# Fitting an antibody Fv to a polyhydroxyalkanoic acid system protein

A methionine stands out on this target, a polyhydroxyalkanoic acid system protein from Pseudomonadota. It sits in a helical, methionine-rich stretch, where both chains of the starting antibody close around it.

Target sequence: MATIPFDVPHSLGRDEARARIQAGLPKLAEHIPGGGTVSDHWTGTDALTLTIIAMGQSVEAKMDIEDTRIAGTVKVPMMLSMMSGPIADFVKTSAEKMLAKPAA

Starting Fv: VH: EVQLVESGGGLVQPGGSLRLSCAASGFTFSSYYMNWVRQAPGKGLEWVSYISYDGSDTYYADSVKGRFTISRDNAKNSLYLQMNSLRAEDTAVYYCARFYLSIDKDGEFKRSSYWGQGTLVTVSS VL: DIVMTQSPLSLPVTPGEPASISCRSSQSLINIFGKNNLDWYLQKPGQSPQLLIYLVSNRASGVPDRFSGSGSGTDFTLKISRVEAEDVGVYYCMQSLTFPTFGQGTRLEIK

Computed backbone of the complex, before any changes:
């Protein structure tokens, strides 16, 4: 398993960041290039695990929502090691976009 | 500007060892996975090894597995290839390479590809 | 391992004429984002390889528009609409869906 860390800084505070991530999760799959599915599982109040399935392959992203950043990791199967870059880019960009939108 | 500079090549007898180095500059080295690729004289390109950005995952072509070890020192912006039990068929120019695929915020893919100048390893009696 | 097979291996061309290079993979190169992980490299005499085309059809920075790529799945083609003297070298296709593997190379020469 290849593990890639990522970090998304913010100045929202933990509660607002969590609300924005929660509000953005339903639309995440619509932004997967080539299509796919996403399932989410909150493993703690501020800890989120995403399972992303695209083209029959599965990727796991874990996020810890902190007061000034989201700290995360992406885990990919060995066979996806050369794709770890764009996979991590997608997850990081998705989190950035979610944090940029007020929760409603 | 991105630069990769290999060193450590030379003449060695079969069964010997060499350590190749690759000095990286012009980019955040610790953010990228890296590869070694070799080219025997007059022959095509052959991928040799991969190392993840933090060194936690390494992979090797079957032809070198068990004899070569890829490593990196992110504090020194350096990539290494330890070559043991060298054989005549390991004679090649060795390139350090960054084959990186990225996707931008608009969903557009970009490939960046950087190669050093290569360092020659000759395995001969 | 994914095997990449190029043809022809030797390609003598008259300047100003088109050239076409075929690359076939032993399995589909479609990645998890629905893109084909197939790149083309040119190694000019005495130089390191340089990226020419990535993800089948995207020209790398500075690559003239006389170079184009096409294909999908397992069959890919590099075309040069009008060969110039500076195009001499060895062309490689490379897959990076998994750990990289290269075609055998196509040596383009001016005849």
């Amino acid at each position: 398993m290849a593990t890639i860390p990522f970090d998304v800084p913010h100045s929202l505070g933990r509660d607002e960041a969590r609300a924005r991530i929660q509000a953005g999760l339903p639309k995440l799959a619509e932004h997967i290039p080539g299509g796919g599915t996403v399932s989410d599982h909150w493993t703690g109040t501020d800890a989120l695990t995403l399972t992303i399935i695209a083209m029959g392959q599965s990727v796991e992203a874990k996020m810890d929502i902190e007061d000034t950043r989201i700290a995360g990791t992406v885990k990919v199967p060995m066979m996806l090691s050369m794709m770890s870059g764009p996979i991590a880019d997608f997850v990081k960009t998705s989190a950035e976009k979610m944090l940029a939108k007020p929760a409603a | 500007e991105v630069q990769l500079v290999e060193s450590g090549g030379g003449l060695v007898q079969p069964g010997g060892s060499l350590r190749l180095s690759c000095a990286a500059s012009g980019f955040t080295f610790s953010s990228y996975y890296m590869n070694w690729v070799r080219q025997a004289p007059g022959k095509g390109l052959e991928w040799v090894s991969y190392i993840s950005y933090d060194g936690s995952d390494t992979y090797y072509a079957d032809s070198v597995k068990g004899r070569f070890t890829i490593s990196r020192d992110n504090a020194k912006n350096s990539l290494y290839l330890q070559m043991n039990s060298l054989r005549a068929e390991d004679t090649a120019v060795y390139y350090c390479a960054r084959f990186y695929l990225s996707i931008d915020k608009d969903g557009e893919f970009k490939r960046s590809s950087y190669w050093g100048q290569g360092t020659l390893v000759t395995v001969s009696s | 391992d994914i095997v990449m097979t190029q043809s022809p291996l030797s390609l003598p061309v008259t300047p100003g004429e088109p050239a076409s290079i075929s690359c076939r993979s032993s399995q589909s190169l479609i990645n998890i984002f629905g893109k084909n992980n197939l790149d083309w490299y040119l190694q000019k005499p005495g130089q390191s390889p340089q990226l020419l085309i990535y993800l089948v059809s995207n020209r790398a920075s500075g690559v003239p528009d006389r170079f184009s790529g096409s294909g999908s799945g397992t069959d890919f083609t590099l075309k040069i609409s009008r060969v110039e003297a500076e195009d001499v070298g060895v062309y490689y296709c490379m897959q990076s869906l998994t750990f990289p593997t290269f075609g055998q190379g196509t040596r383009l020469e001016i005849k």

Every structure and outcome here is computed, and none has been measured. Numbering runs sequentially along each chain, without an antibody scheme. Binder residues are marked heavy-chain or light-chain, and unmarked residues belong to the target. Each variant is compared with the working design, the best so far.

## Around target M82 and M83

The first swap is light-chain N37Y, at a CDR-L1 asparagine that only grazes target M83. It is predicted to destabilize the complex severely. No reliable pose emerges, so the cause is a guess: there may be no room for a ring.

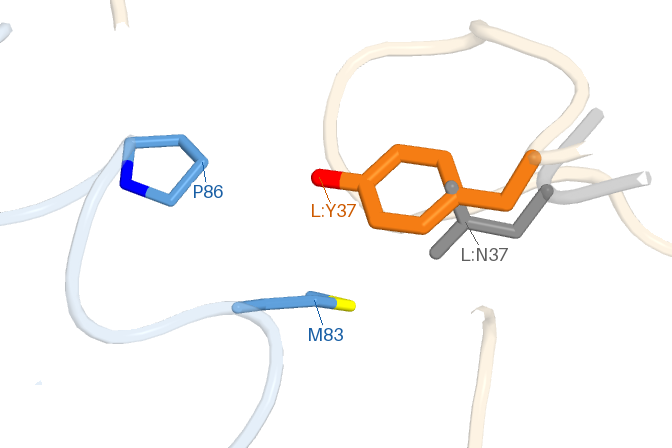
Light-chain N37Y near target M83 and P86, with the old side chain gray, the new one orange and target residues blue. In every panel, a dashed line is a polar contact in that particular model; the text counts only contacts that most of the models share.

Next, heavy-chain Y33F comes with light-chain I32T/F99G. The tyrosine rests on target M82 and hydrogen-bonds to its backbone, the isoleucine meets A54, Q57, L80 and I87, and the phenylalanine covers M78 and S81. The prediction is a much less stable complex, with no trustworthy pose. A hydroxyl and considerable nonpolar surface vanish together, so no single swap can be blamed.

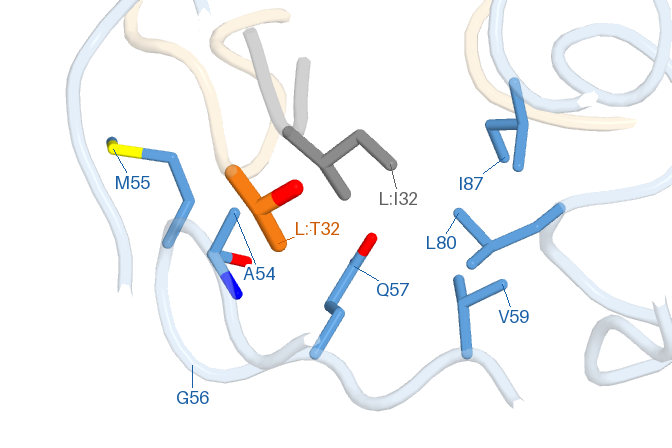
Light-chain I32T, laid onto the earlier design's pose, near target A54, Q57, L80 and I87.

Heavy-chain N35Y/Y50L/L101I changes an asparagine at the edge of target M82, a tyrosine against S81 and M82, and a leucine against M83 and P86. Together they are predicted to destabilize the complex greatly. The new tyrosine reaches M82, but the leucine only brushes S81 and the isoleucine keeps just P86. Heavy-chain Y33 also loses its hold on M82, suggesting a disturbed methionine pocket.

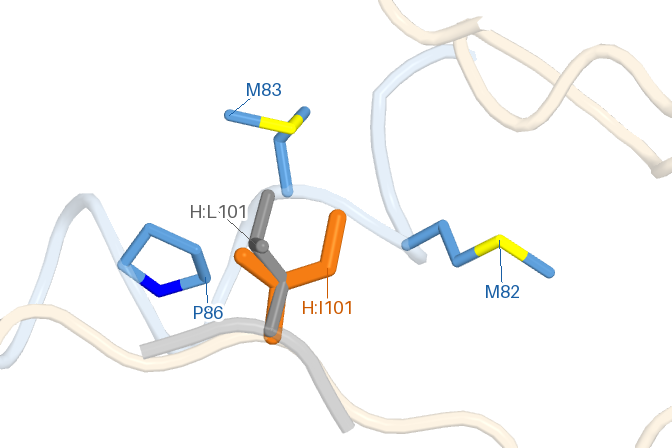
Heavy-chain L101I beside target M82, M83 and P86.

Light-chain S96T adds a methyl group to a CDR-L3 serine that scarcely reaches target M82. Predicted stability is essentially unchanged. Threonine does settle against M82, apparently to little benefit, and the swap is not kept.

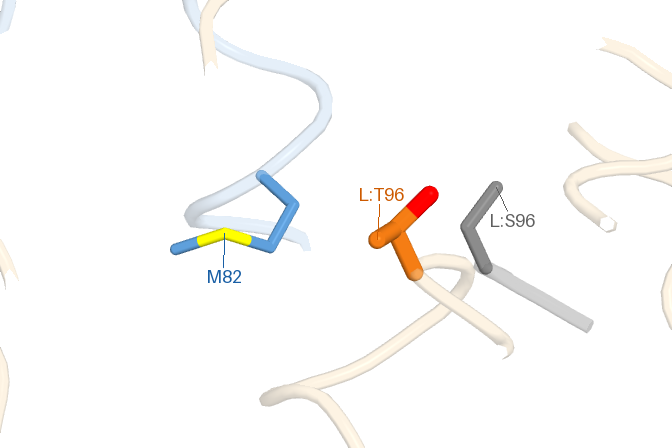
Light-chain S96T next to target M82.

## The helix from target P86 to K97

Light-chain F33Y puts a hydroxyl on a CDR-L1 ring lying among target P33, M83, P86 and I87. This is predicted to destabilize the complex sharply, and the antibody can no longer be placed with confidence. Those nonpolar neighbours probably offer a buried hydroxyl nothing to replace the water it sheds.

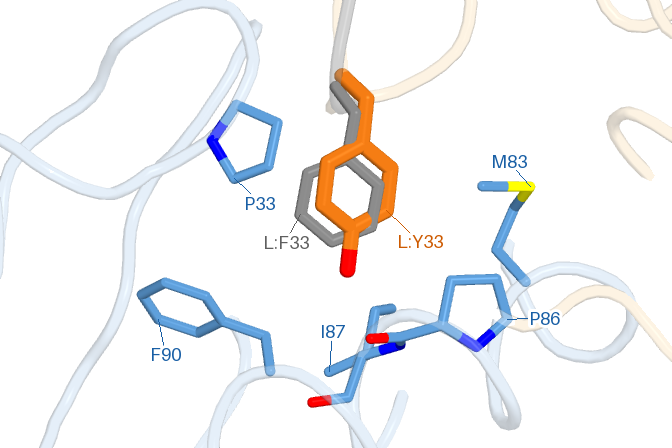
Light-chain F33Y among target P33, M83, P86, I87 and F90.

In CDR-H3, heavy-chain L101F enlarges the leucine touching target M83 and P86. A large loss of stability is predicted. The ring keeps both neighbours, and heavy-chain Y50 gains a hydrogen bond to S81, but heavy-chain Y33 loses its packing and hydrogen bond with M82. In this setting, the extra bulk may shift the surrounding fit.

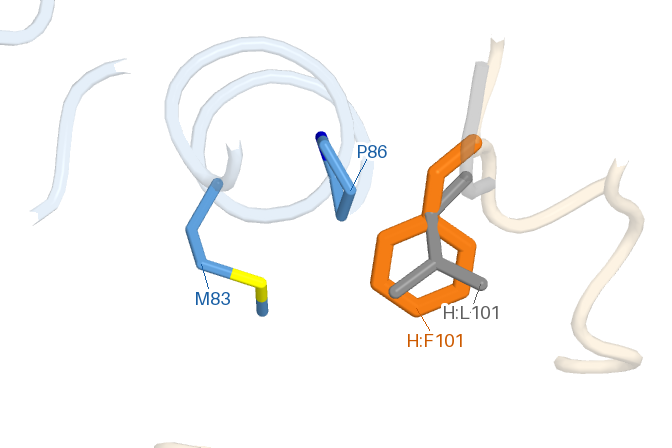
Heavy-chain L101F against target M83 and P86.

Heavy-chain K105E reverses the charge of a lysine that lies on target T93, forms a salt bridge with E96 and makes a backbone hydrogen bond to K97. The complex is predicted to be about as stable as before. Only the backbone bond survives, which suggests the salt bridge contributes little. The working design keeps lysine.

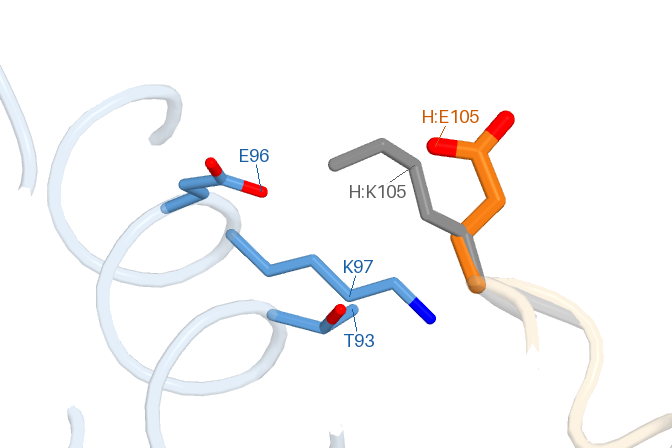
Heavy-chain K105E with target T93, E96 and K97.

Heavy-chain I103M/G107F arrives with light-chain P100L. The isoleucine contacts target P33, P86 and D89, the glycine has no steady partner, and the proline touches M82. This variant is predicted to stabilize the complex and becomes the working design.

Methionine keeps the old contacts, including a backbone hydrogen bond to D89, and adds F90. Phenylalanine spreads over H31, F90, T93 and K97, while leucine stays on M82. Wider coverage of the helix plausibly outweighs the loss of the heavy-chain Y33 hydrogen bond, though the swaps' contributions cannot be separated.

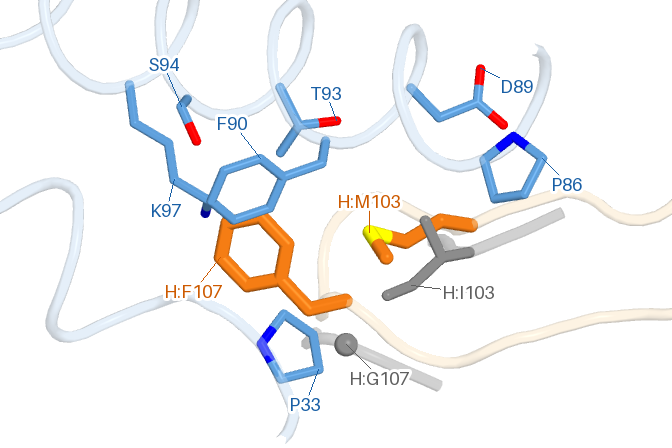
Heavy-chain I103M/G107F along target P33, P86, D89, F90, T93 and K97.

## The surface around target L80 and M83

Light-chain N37I replaces the asparagine at the fringe of target M83 with a branched hydrocarbon. It is predicted to destabilize the complex. Isoleucine still only skims M83, while light-chain F33 slips off P86 and heavy-chain M103 stops packing against D89. Taken with the tyrosine result, this suggests that a small polar residue here supports the neighbouring loops.

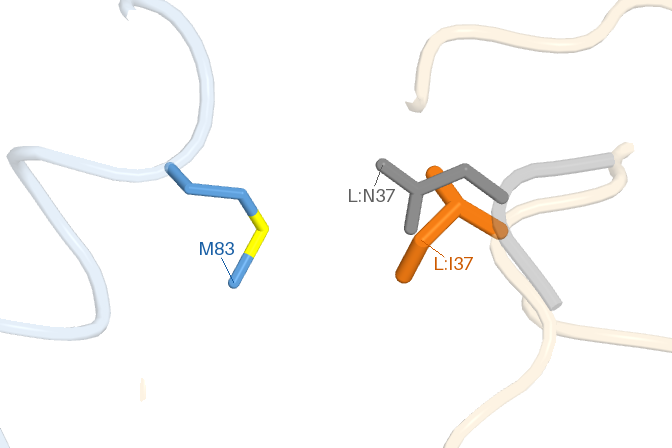
Light-chain N37I near target M83.

Heavy-chain L101F returns on the current working design, where the leucine touches only target P86. This time predicted stability holds level, and leucine stays. The ring contacts M83 and P86 again. Perhaps it costs less because the heavy-chain Y33 hydrogen bond is already absent; a swap's effect can depend on its surroundings.

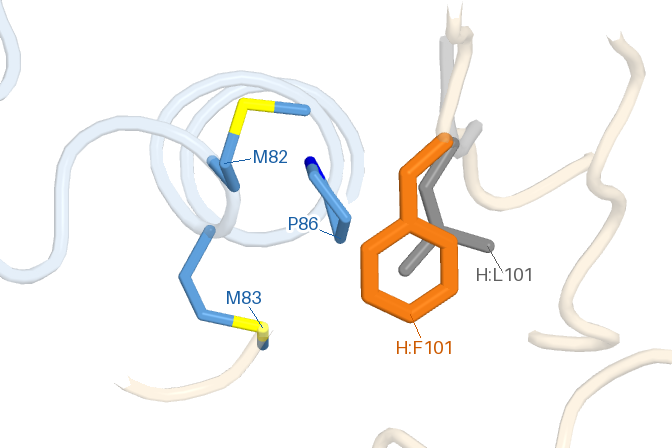
Heavy-chain L101F with target M82, M83 and P86.

Light-chain N31Y alters a CDR-L1 asparagine resting on target M83. The swap is predicted to stabilize the complex and is carried forward. Tyrosine retains M83 and extends to Q57, V59, L80 and I87, while light-chain I32 trades A54 and Q57 for I52. The ring likely fills a largely nonpolar space between the target's strand and helix.

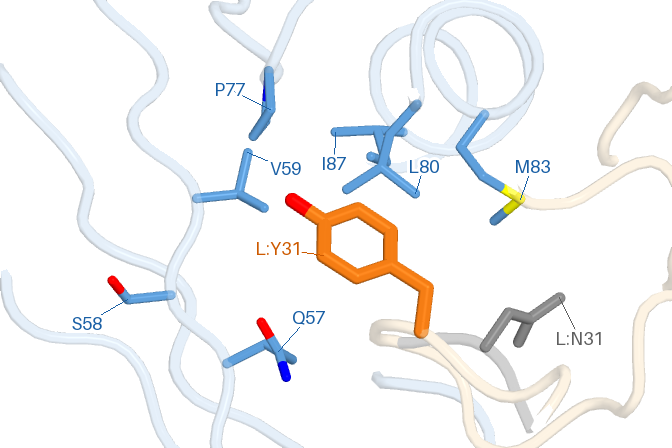
Light-chain N31Y among target Q57, V59, L80, M83 and I87.

In CDR-L3, light-chain L97A shortens a leucine lying against target L80. The modelled complex is strongly destabilized. Alanine hardly reaches M79 or L80, and light-chain Y31 loses V59, so the leucine may both cover L80 and brace the adjacent loop.

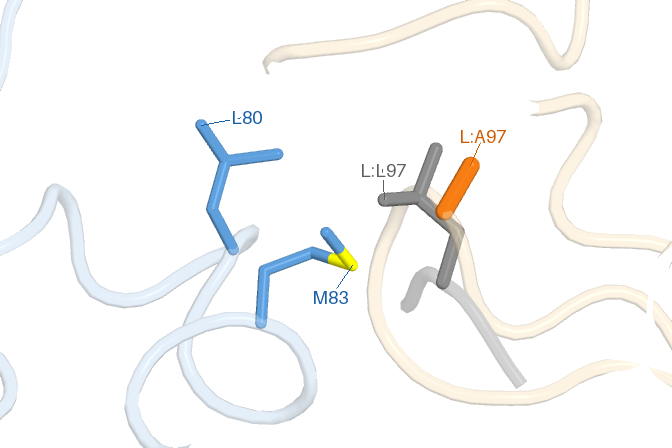
Light-chain L97A beside target L80 and M83.

## The target's N-terminal strand and the wider interface

Heavy-chain D57E lengthens a CDR-H2 aspartate in glancing contact with target M78. No real change in stability is predicted, and aspartate remains. Glutamate reaches A2 and M78, but a flexible, charged side chain probably gains little from nonpolar partners.

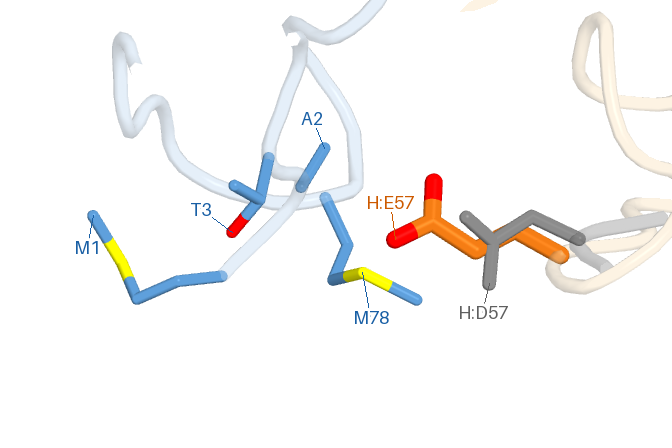
Heavy-chain D57E near target A2, T3 and M78.

Nearby, heavy-chain Y53S removes a ring that leans on target P5. The prediction is again neutral, and the swap is set aside. Serine makes no lasting contact, implying that the P5 contact is dispensable.

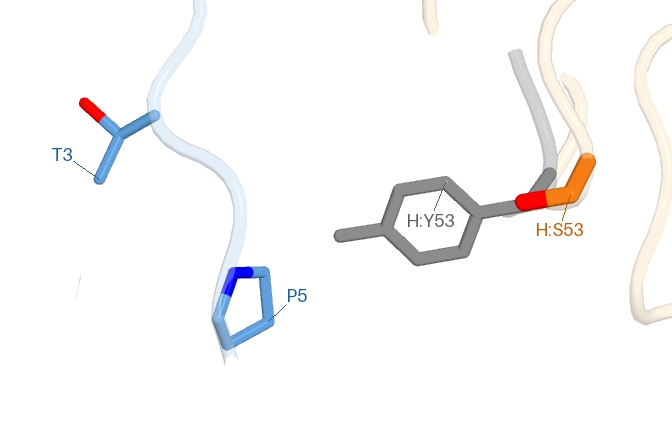
Heavy-chain Y53S by target T3 and P5.

Heavy-chain Y50D/K105R is combined with light-chain Y31K. The heavy-chain tyrosine hydrogen-bonds to target S81 and flanks M82, the lysine engages E96 and K97, and the light-chain tyrosine spans Q57, V59, L80, M83 and I87. The combination is predicted to destabilize the complex drastically, leaving no dependable pose. Charges replacing rings on nonpolar surfaces are a likely cause, although none of these swaps is tested alone.

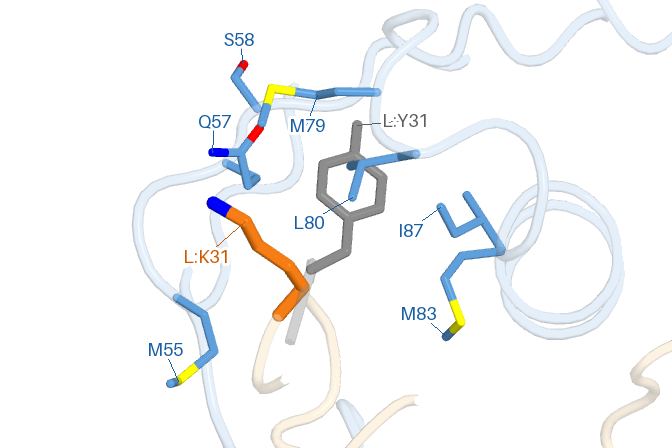
Light-chain Y31K amid target Q57, L80, M83 and I87.

Heavy-chain D104Q neutralizes a CDR-H3 aspartate that just brushes target T93. Predicted stability falls steeply. Glutamine finds no steady partner, heavy-chain M103 and heavy-chain F109 both leave P33, and light-chain Y31 leaves V59. The aspartate's own contacts do not explain this; it may help shape the loop.

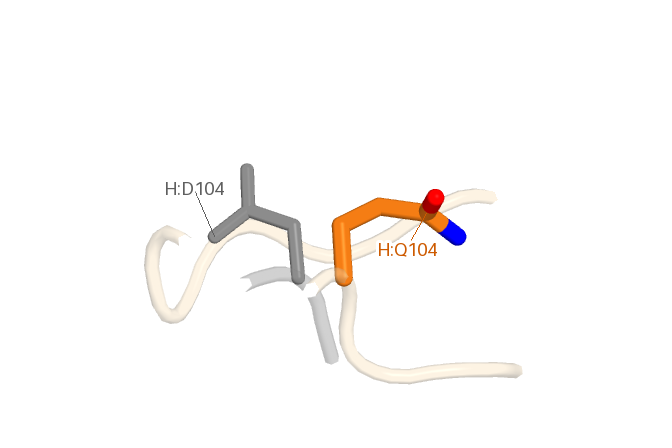
Heavy-chain D104Q, with no target residue close enough to be drawn.

Heavy-chain S52F places a ring at a CDR-H2 serine with no consistent target contact. It is predicted to stabilize the complex and joins the working design. Phenylalanine lies across A2, I4 and S81, heavy-chain Y33 recovers its packing and hydrogen bond with M82, and light-chain L100 meets M82 again. The ring seems to cover unused strand surface while helping to seat the methionine.

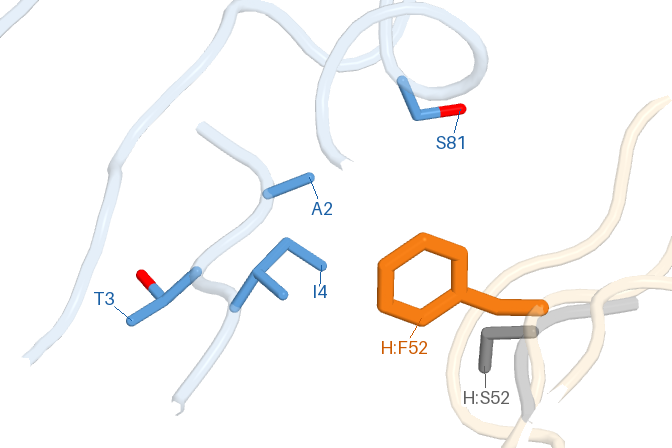
Heavy-chain S52F against target A2, T3, I4 and S81.

Light-chain F33I exchanges the ring now surrounded by target I32, P33, P86, I87 and F90 for a branched side chain. A far less stable complex is predicted. Isoleucine touches P33, M83 and P86 but misses target I32, I87 and F90. Since tyrosine also fares badly, this pocket appears to need both the reach and the nonpolar edge of phenylalanine.

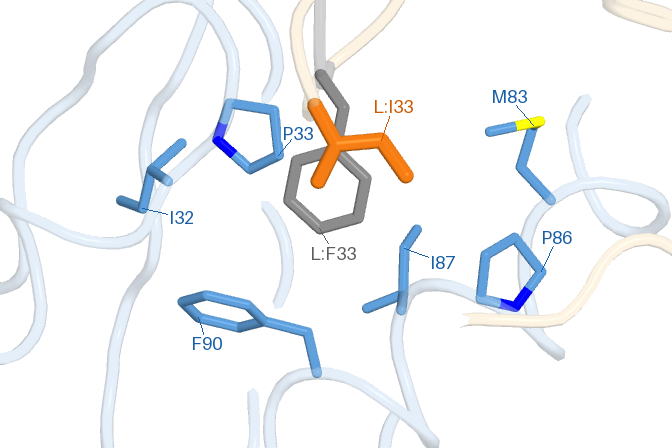
Light-chain F33I among target I32, P33, M83, P86, I87 and F90.

## The interface as a whole

The best design carries heavy-chain S52F/I103M/G107F and light-chain N31Y/P100L. Its interface is confidently modelled, and the complex is predicted to be far more stable than the starting one.

Final Fv: VH: EVQLVESGGGLVQPGGSLRLSCAASGFTFSSYYMNWVRQAPGKGLEWVSYIFYDGSDTYYADSVKGRFTISRDNAKNSLYLQMNSLRAEDTAVYYCARFYLSMDKDFEFKRSSYWGQGTLVTVSS VL: DIVMTQSPLSLPVTPGEPASISCRSSQSLIYIFGKNNLDWYLQKPGQSPQLLIYLVSNRASGVPDRFSGSGSGTDFTLKISRVEAEDVGVYYCMQSLTFLTFGQGTRLEIK

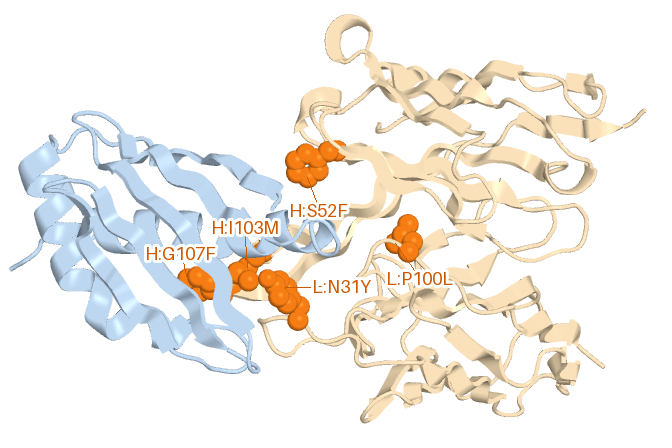
The whole final complex, with the target pale blue, the binder pale orange and side chains that differ from the start as orange spheres.

The predictions favor broad hydrophobic coverage anchored by aromatic rings: light-chain Y31 between target V59 and M83, light-chain F33 among P33, I87 and F90, and heavy-chain F52 on A2 and I4. Light-chain L97 supplies nonpolar bulk at L80. Heavy-chain M103 and heavy-chain F107 over F90 are favored as a set with light-chain L100 on M82. Heavy-chain Y33 and heavy-chain Y50 flank that methionine and hydrogen-bond to its backbone and to S81, respectively.

The E96 salt bridge and the P5 contact appear to matter little. The predictions favor keeping light-chain N37 and heavy-chain D104 despite their faint target contacts, and they argue against shrinking the hydrophobic anchors, replacing them with charges, or adding a hydroxyl to light-chain F33.